The target, a GIY-YIG nuclease family protein from Paenibacillaceae: MSILRGALQAYAQSFRPMGVYQIRNVKNGKILVLGSMDLTGARNRLSFMQQSNLNSIHELQSDWKIYGGDSFVFEELDLIKPREETMNDSSELNEYQQEVDALLELWIEKLEPFGDKGYNKPKRK

The starting binder, a nanobody (VHH) of 115 residues: QLQLVESGGGLVQAGGSMRLSCAASRNIRFYEVGWHRQAPGKQRELVAKIKYTSTDYADSVKGRFTISRDNTKNTVYLQMNSLKVEDTAVYYCAALLGIGTPPYWGQGTQVTVSS

This is the structural model for those sequences.
């Protein structure tokens, strides 16, 4: 029993995908591009908000009211390759977050999800 | 997007040394950066790569070539020592951040080793 639980915990830690995803409104084509150190968790969070009709994503509030939560779909865009080390060290987790942020910046530059194209806010600088 | 410019190539006698530079247009701290080379009539091959503190080398250059990075200059270097005629090639810098994004490539720099 305990060996099986330990293996499941190690599996979850070893295979937690990190990277960049988008939430796309299928009614108008607008996208919100986001990064996550836990893409499975991010997908599950959107699903929960849709089932409960309780949106916590600020950028989507207006269109959530207009089109409903079911108009939004989760799509993975890119992944970072995890290091061979475990992800329990807080300094390693901070570096992974910075790597996800860098990949997110690259995808935002590529997709330009602003204004009529999407829900992201452009950088002022 | 990310632009890479190689420099430092040229003509060198066998046994000599040369340092190649790959200057990036933005911070590449989190990128996997590699040097590849393509000799006439051959396929492009990985020579060396660096990500964070981890480095890896082709067997043919181990002990002779050293890859290093200066993040304050957004530059990756390839120090090439004990050069051989078979090291003659165009050397390309490549940078990769995500799995789903193709690598960014530089234009290449010619290295010619004469006997």
């Amino acid at each position: 029993m305990s060996i099986l639980r330990g293996a499941l915990q190690a599996y979850a830690q070893s295979f937690r995908p990190m990277g960049v995803y988008q939430i796309r409104n299928v009614k108008n084509g607008k996208i919100l591009v986001l990064g996550s150190m836990d893409l499975t968790g991010a997908r599950n969070r959107l699903s929960f908000m849709q089932q409960s009709n309780l949106n916590s994503i600020h950028e989507l509030q207006s269109d959530w009211k207009i089109y409903g939560g079911d108009s939004f779909v989760f799509e993975e865009l890119d992944l970072i390759k995890p290091r061979e080390e475990t992800m329990n060290d807080s300094s390693e987790l901070n570096e992974y977050q910075q790597e996800v942020d860098a990949l997110l910046e690259l995808w935002i530059e590529k997709l330009e999800p602003f204004g009529d194209k999407g829900y992201n806010k452009p950088k002022r600088k | 997007q990310l632009q890479l410019v190689e420099s430092g190539g040229g003509l060198v006698q066998a046994g000599g040394s040369m340092r190649l530079s790959c200057a990036a247009s933005r911070n590449i701290r989190f990128y996997e950066v590699g040097w590849h080379r393509q000799a006439p009539g051959k396929q492009r091959e990985l020579v060396a790569k660096i990500k964070y503190t981890s480095t890896d080398y082709a067997d043919s250059v181990k002990g002779r070539f050293t890859i290093s990075r200066d993040n304050t200059k957004n530059t990756v270097y390839l120090q090439m020592n004990s050069l051989k005629v078979e090291d003659t090639a165009v050397y390309y810098c490549a940078a990769l951040l995500g799995i789903g994004t193709p690598p960014y490539w530089g234009q290449g720099t010619q290295v010619t080793v004469s006997s």

Every structure here is a computed prediction, and every outcome is judged from the modelled interface rather than measured. Residues are numbered sequentially along each chain, not by an antibody scheme.

The site combines a helical face, running from target Glu95 to Lys110, with a strand carrying Asp78 and Leu79 and a loop carrying Lys81 and Arg83. In the binder's CDR1, Arg26 and Arg29 form salt bridges with target Glu109 and Glu95, respectively, and Phe30 lies against the helix. In CDR2, Lys51 and Tyr52 converge on target Glu99. CDR3 sets Leu97 and Tyr104 on the helix's nonpolar surface, while Ile99, Gly100 and Thr101 hydrogen-bond to the strand. Each mutant is made from, and compared with, the best design so far, called the incumbent.

The sequence containing T101D is predicted to bind the target more loosely. In the incumbent, Thr101 of CDR3 hydrogen-bonds to target Asp78. The mutant cannot be placed reliably on the target, so its contacts are unknown, but a carboxylate brought next to another carboxylate would plausibly be repelled. Thr101 stays.

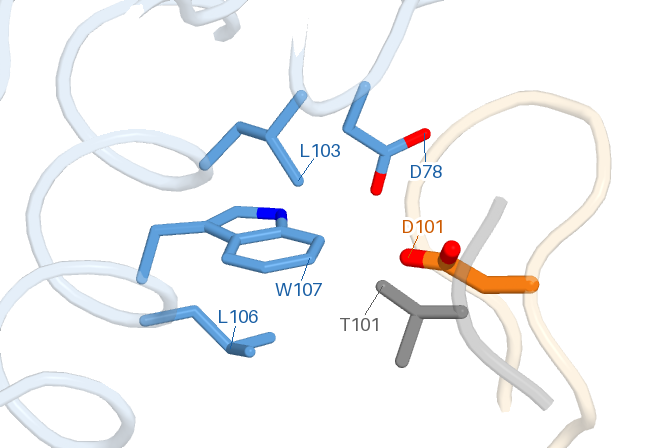
T101D laid onto the incumbent's pose, with the old side chain in gray, the new one in orange, and target Asp78, Leu103, Leu106 and Trp107 in blue. In every panel, a dashed line is a polar contact in that particular model; only those that persist from model to model count as bonds in the text.

As for K51D, the binder ends up binding worse in the prediction. Lys51 of CDR2 forms a salt bridge with target Glu99, and the swap reverses its charge. No dependable arrangement of the complex emerges. The likely cost is a lost attraction, along with a new negative charge facing an already acidic helix, and the lysine is kept.

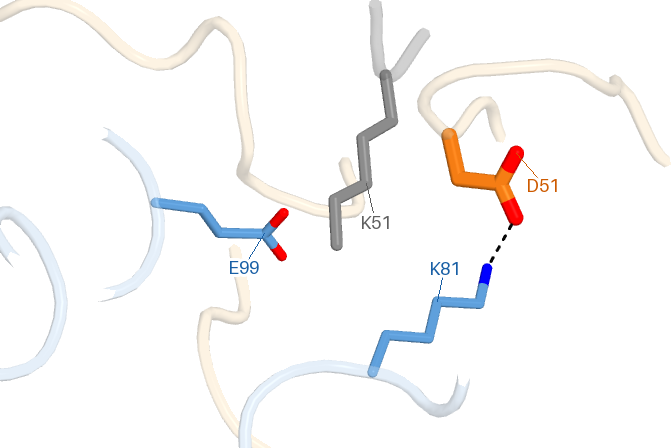
K51D beside target Lys81 and Glu99.

The computed effect of L97Y on binding is unfavorable. Leu97 of CDR3 nestles against target Ala102, Leu103 and Leu106, a nonpolar patch on the helix. Where the tyrosine would sit is uncertain. Its rigid ring and polar tip may fit poorly in a space that suits a smaller aliphatic group, so the starting design remains the incumbent.

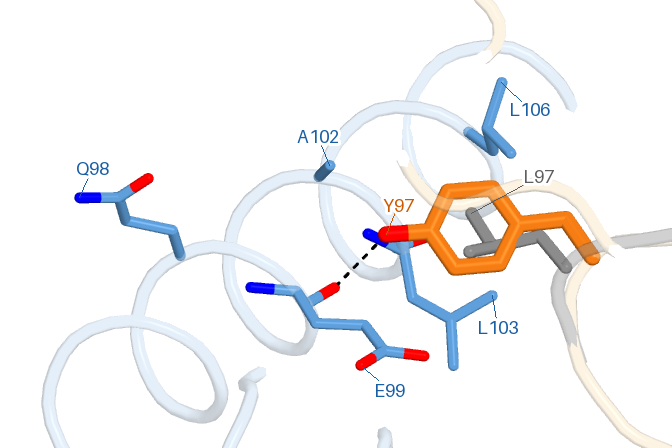
L97Y with target Gln98, Glu99, Ala102, Leu103 and Leu106.

In the presence of G100I, modelled binding appears enhanced. Gly100 of CDR3 offers only a backbone hydrogen bond to target Asp78. Isoleucine preserves that bond and adds a side chain that rests against Asp78 and Trp107 of the target. The gain probably comes from covering surface that glycine leaves bare. This mutant becomes the incumbent.

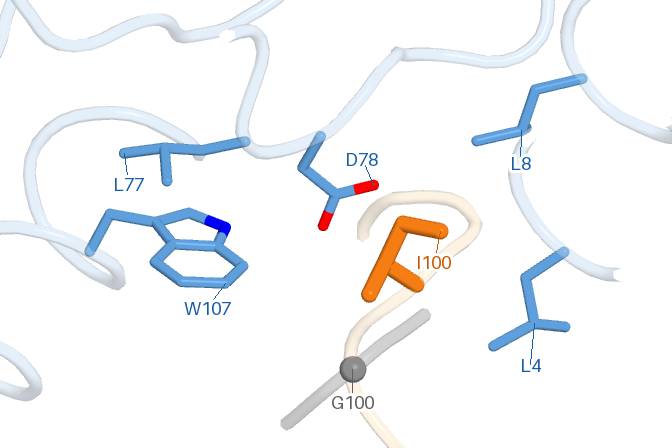
G100I among target Leu4, Leu8, Leu77, Asp78 and Trp107.

Once G98S is introduced, the nanobody is expected to become a weaker binder. Gly98 of CDR3 only grazes target Asp78, Leu79 and Leu103. Serine hydrogen-bonds to Asp78 and presses on Leu103, while binder Tyr52 and Leu97 pick up contacts with target Glu95 and Glu99, respectively. However, the backbone of binder Ile99 loses its hydrogen bond to Asp78. Even a small side chain seems to disturb the loop's fit against the strand, at a cost the added contacts do not repay. Gly98 stays.

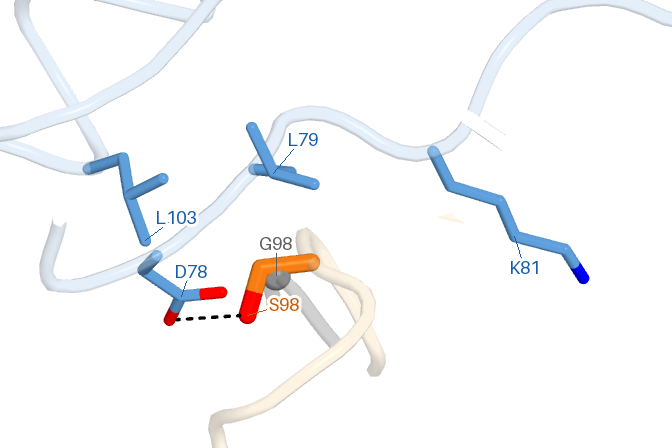
G98S next to target Asp78, Leu79, Lys81 and Leu103.

The sequence containing I100R is predicted to bind about as tightly as the incumbent. Arginine retains the backbone hydrogen bond and side-chain contact with target Asp78, gives up the contact with Trp107, and reaches target Glu76 to form a salt bridge. This looks like an even exchange of nonpolar contact for charge pairing. Ile100 is retained.

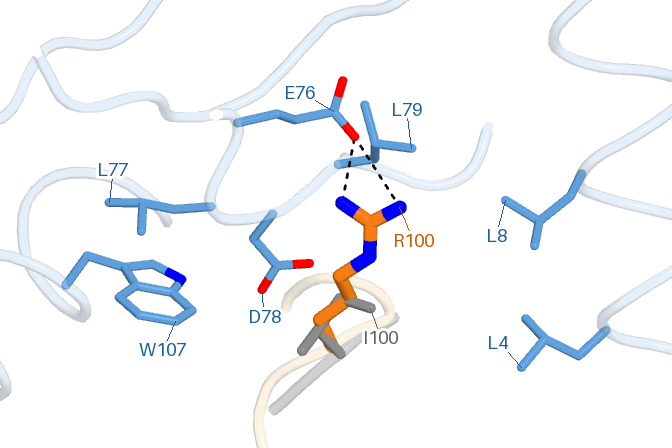
I100R with nearby target residues, including Glu76, Asp78 and Trp107.

With Y52F, the modelled binder ends up binding about as well as before. Tyr52 of CDR2 leans on target Arg83 and hydrogen-bonds to both Arg83 and Glu99. Phenylalanine, lacking the hydroxyl, keeps only the ring's contact with Arg83. The hydrogen bonds apparently bring little net benefit, perhaps because water can satisfy the same groups. The incumbent stands.

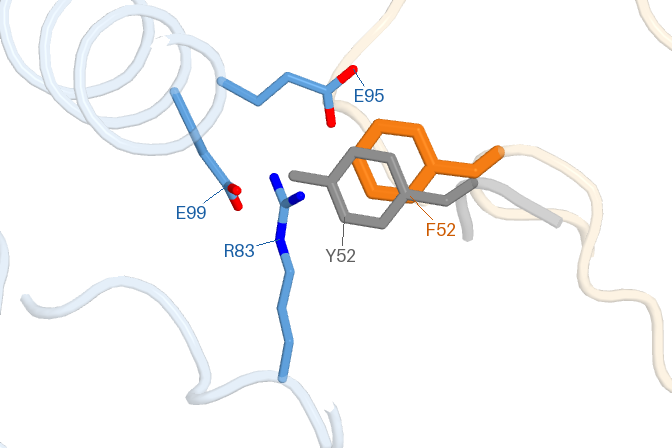
Y52F alongside target Arg83, Glu95 and Glu99.

The predicted effect of L97N is strongly unfavorable. In the incumbent, Leu97 sits against target Ala102 and Leu103, whereas the mutant settles into no trustworthy position. Asparagine is close to leucine in size, but its amide is costly to bury without hydrogen-bond partners. Taken with the tyrosine result, this suggests that the patch selects for both nonpolar character and shape. Leu97 is kept.

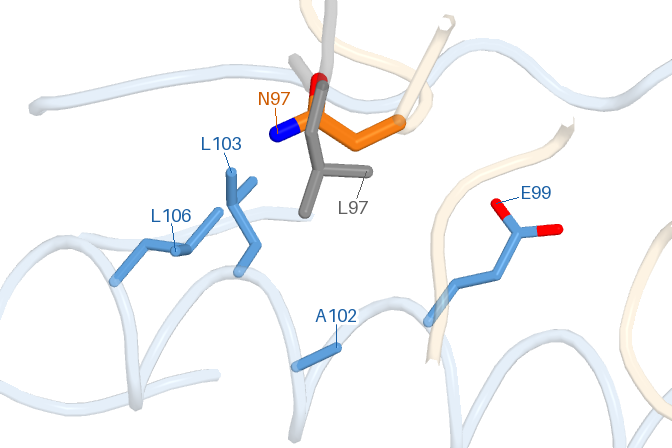
L97N facing target Glu99, Ala102, Leu103 and Leu106.

In the presence of I99L, computed binding appears unaffected. Ile99 of CDR3 uses its backbone to hydrogen-bond with target Asp78 and with the backbone of Leu79, and it also lies against Leu79. Leucine reproduces all of this, as is reasonable for an isomer that differs only in where it branches. The swap is not carried forward.

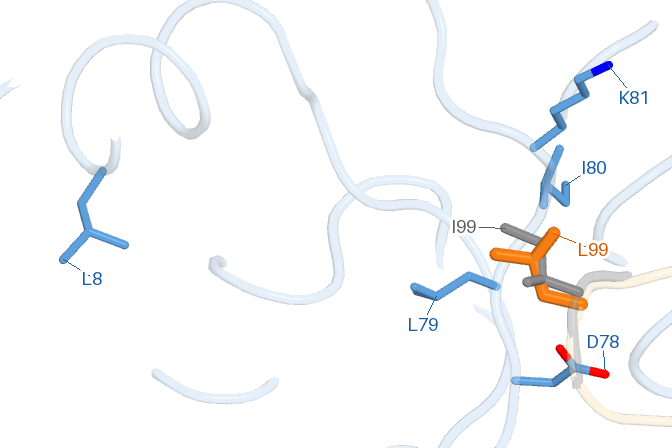
I99L near target Leu8, Asp78, Leu79, Ile80 and Lys81.

Once Y104G is introduced, the binder is predicted to be neither tighter nor weaker. Tyr104 of CDR3 touches target Leu106, and glycine makes no lasting contact in its place. Elsewhere, binder Glu32 gains a salt bridge with target Lys81, and binder Tyr52 meets target Glu95. Either the ring contributes little or these gains offset its loss. Tyr104 remains.

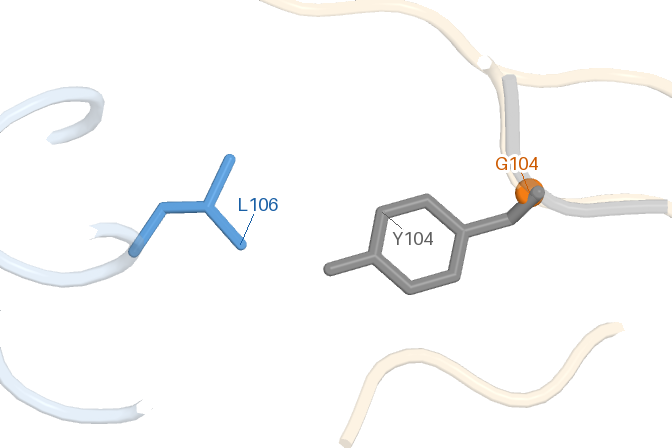
Y104G and target Leu106.

The sequence containing I99S binds with essentially unchanged tightness in the model. Serine keeps the backbone hydrogen bonds to target Asp78 and Leu79, still touches Leu79, and adds a hydrogen bond to that residue's backbone. Binder Glu32 again pairs with target Lys81. Since isoleucine, leucine and serine perform alike, position 99 probably works mainly through its main chain. The incumbent keeps Ile99.

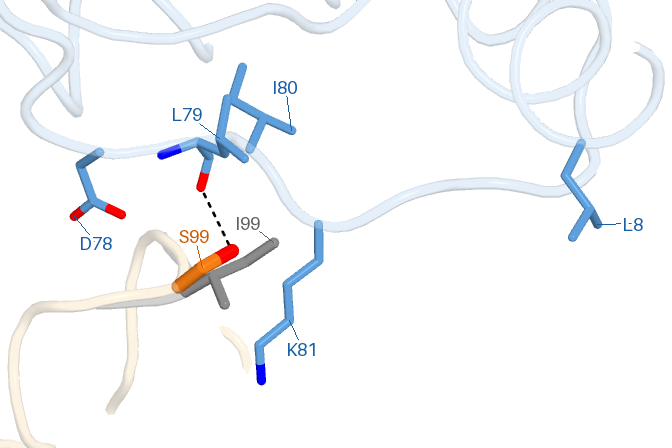
I99S with target Leu8 and the stretch from Asp78 to Lys81.

As for G98I, the binder is predicted to end up binding far worse. Gly98 lies just within reach of target Asp78, Leu79 and Leu103, and with isoleucine there the complex cannot be modelled with confidence. Serine carries a penalty and this bulkier, branched residue a larger one, which suggests that the loop has little room here or needs a backbone shape that favors glycine. Gly98 is retained.

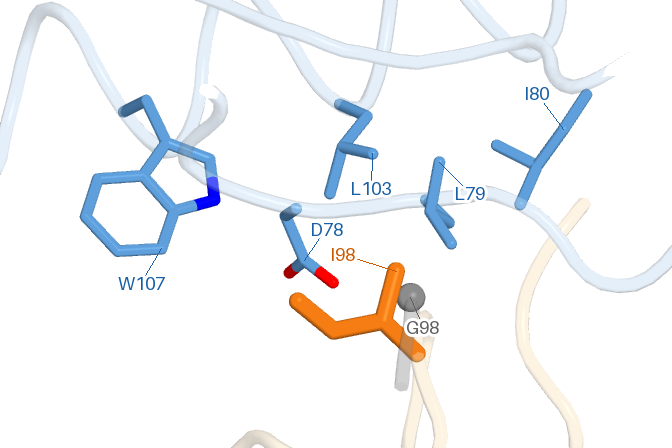
G98I laid onto the incumbent's pose, among target Asp78, Leu79, Ile80, Leu103 and Trp107.

The computed effect of T101L is strongly favorable. In the incumbent, Thr101 hydrogen-bonds to target Asp78 and touches Leu106. Leucine gives up that side-chain bond and fits against target Leu106, Trp107 and Lys110, while binder Tyr31 also comes to rest on Leu106. These surroundings are largely nonpolar, counting the hydrocarbon stem of the lysine, so filling them seems worth much more than the hydrogen bond. That reading also fits the poor showing of aspartate. The mutant, carrying G100I and T101L, becomes the incumbent.

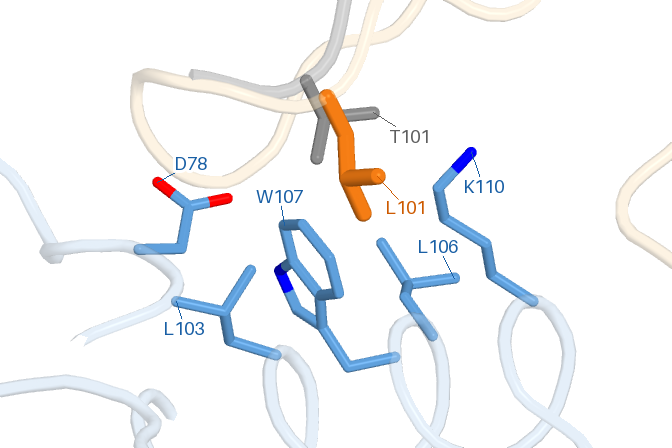
T101L amid target Asp78, Leu103, Leu106, Trp107 and Lys110.

In the presence of S54H, predicted binding appears unaffected. Neither serine nor histidine at this CDR2 position holds a steady contact with the target, so the change in size and chemistry presumably has nothing to act on. A residue can belong to a CDR without taking part in the interface. Ser54 stays.

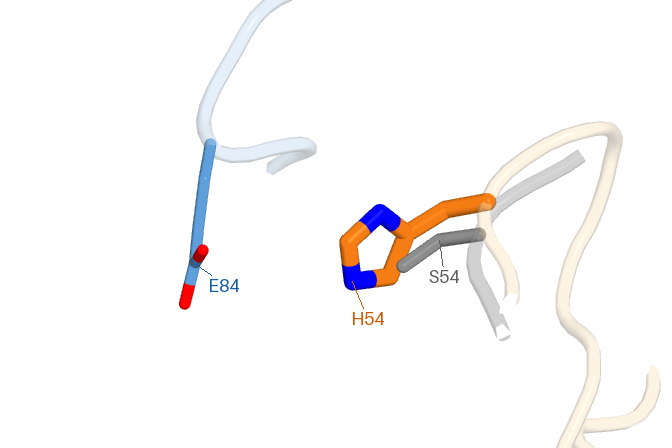
S54H shown with target Glu84.

Once F30Y is introduced, the modelled binder becomes neither tighter nor weaker. Phe30 of CDR1 lies across target Glu95, Gln98 and Glu99. Tyrosine holds those contacts and adds hydrogen bonds to Glu95 and Gln98, but binder Arg29 loses its own bond to Gln98. The gains and the loss may roughly cancel, and the incumbent is unchanged.

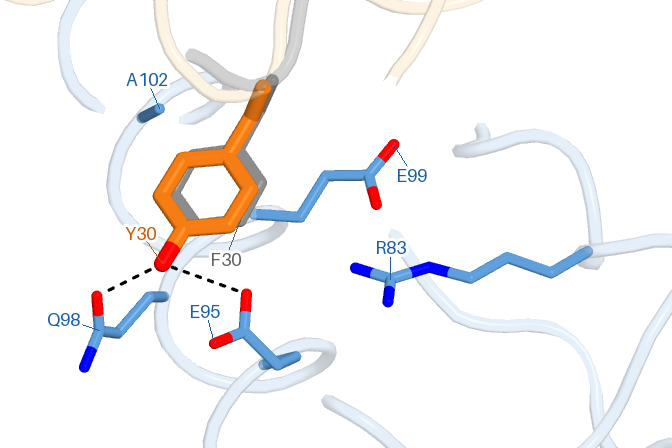
F30Y beside target Arg83, Glu95, Gln98, Glu99 and Ala102.

The sequence containing F30V is predicted to bind the target more tightly. Valine still meets target Gln98 and Glu99 but no longer reaches Glu95, and binder Tyr52 now settles against both Glu95 and Glu99. One inference is that a compact side chain lets its CDR2 neighbor sit closer to the helix than either aromatic ring does. F30V joins G100I and T101L in the incumbent.

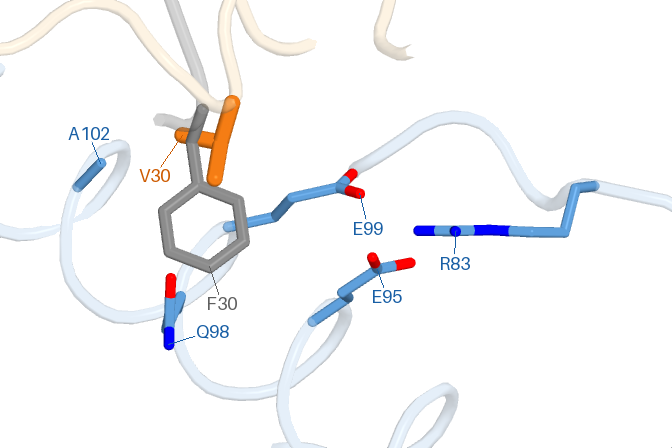
F30V beside target Arg83, Glu95, Gln98, Glu99 and Ala102.

With Y31F, the binder is expected to end up binding about as well as before. Either ring at this CDR1 position rests on target Leu106, so the hydroxyl seems dispensable. The backbone of binder Gln1 gains a hydrogen bond to target Glu109, with no evident benefit. Tyr31 is kept.

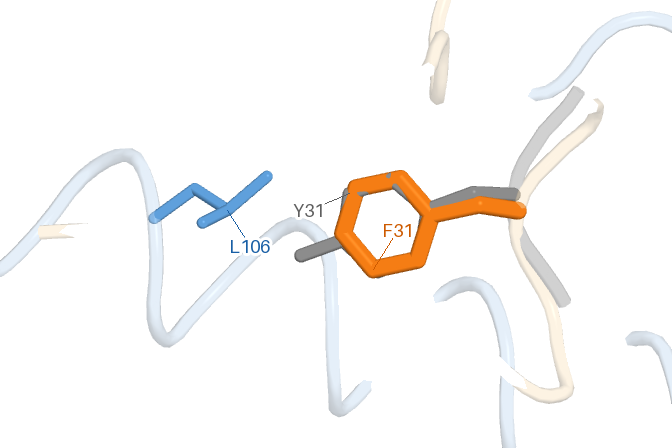
Y31F and target Leu106.

The best design overall carries F30V, G100I and T101L. Its interface is modelled with confidence, and it is predicted to bind far better than the starting nanobody.

Its sequence: QLQLVESGGGLVQAGGSMRLSCAASRNIRVYEVGWHRQAPGKQRELVAKIKYTSTDYADSVKGRFTISRDNTKNTVYLQMNSLKVEDTAVYYCAALLGIILPPYWGQGTQVTVSS

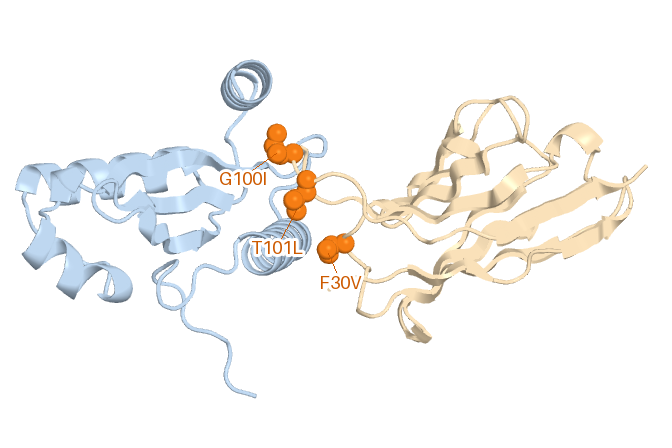
The whole final complex, with the target in pale blue, the binder in pale orange, and the changed side chains Val30, Ile100 and Leu101 as orange spheres.

Against this target, the predictions favor a CDR3 that holds the strand at Asp78 and Leu79 with its backbone and covers the adjacent helix with aliphatic side chains. Leucine suits binder position 97, over target Ala102, Leu103 and Leu106, and brings the largest gain at position 101, against target Leu106, Trp107 and Lys110. Binder position 100 does better with a substantial side chain, isoleucine or arginine, than with glycine. Position 98 favors glycine, while position 99 tolerates each side chain tried.

Along the helix's acidic residues, the favored design keeps positive partners: binder Lys51 for target Glu99, Arg29 for Glu95, and Arg26 for Glu105 and Glu109, although only the lysine is tested by a swap. Compact valine is preferred to an aromatic ring at binder position 30. The hydroxyls of binder Tyr31 and Tyr52 and the ring of Tyr104 each appear individually dispensable. What the predictions disfavor in the binder is aspartate at 51 or 101, a polar or oversized residue at 97, and added bulk at 98.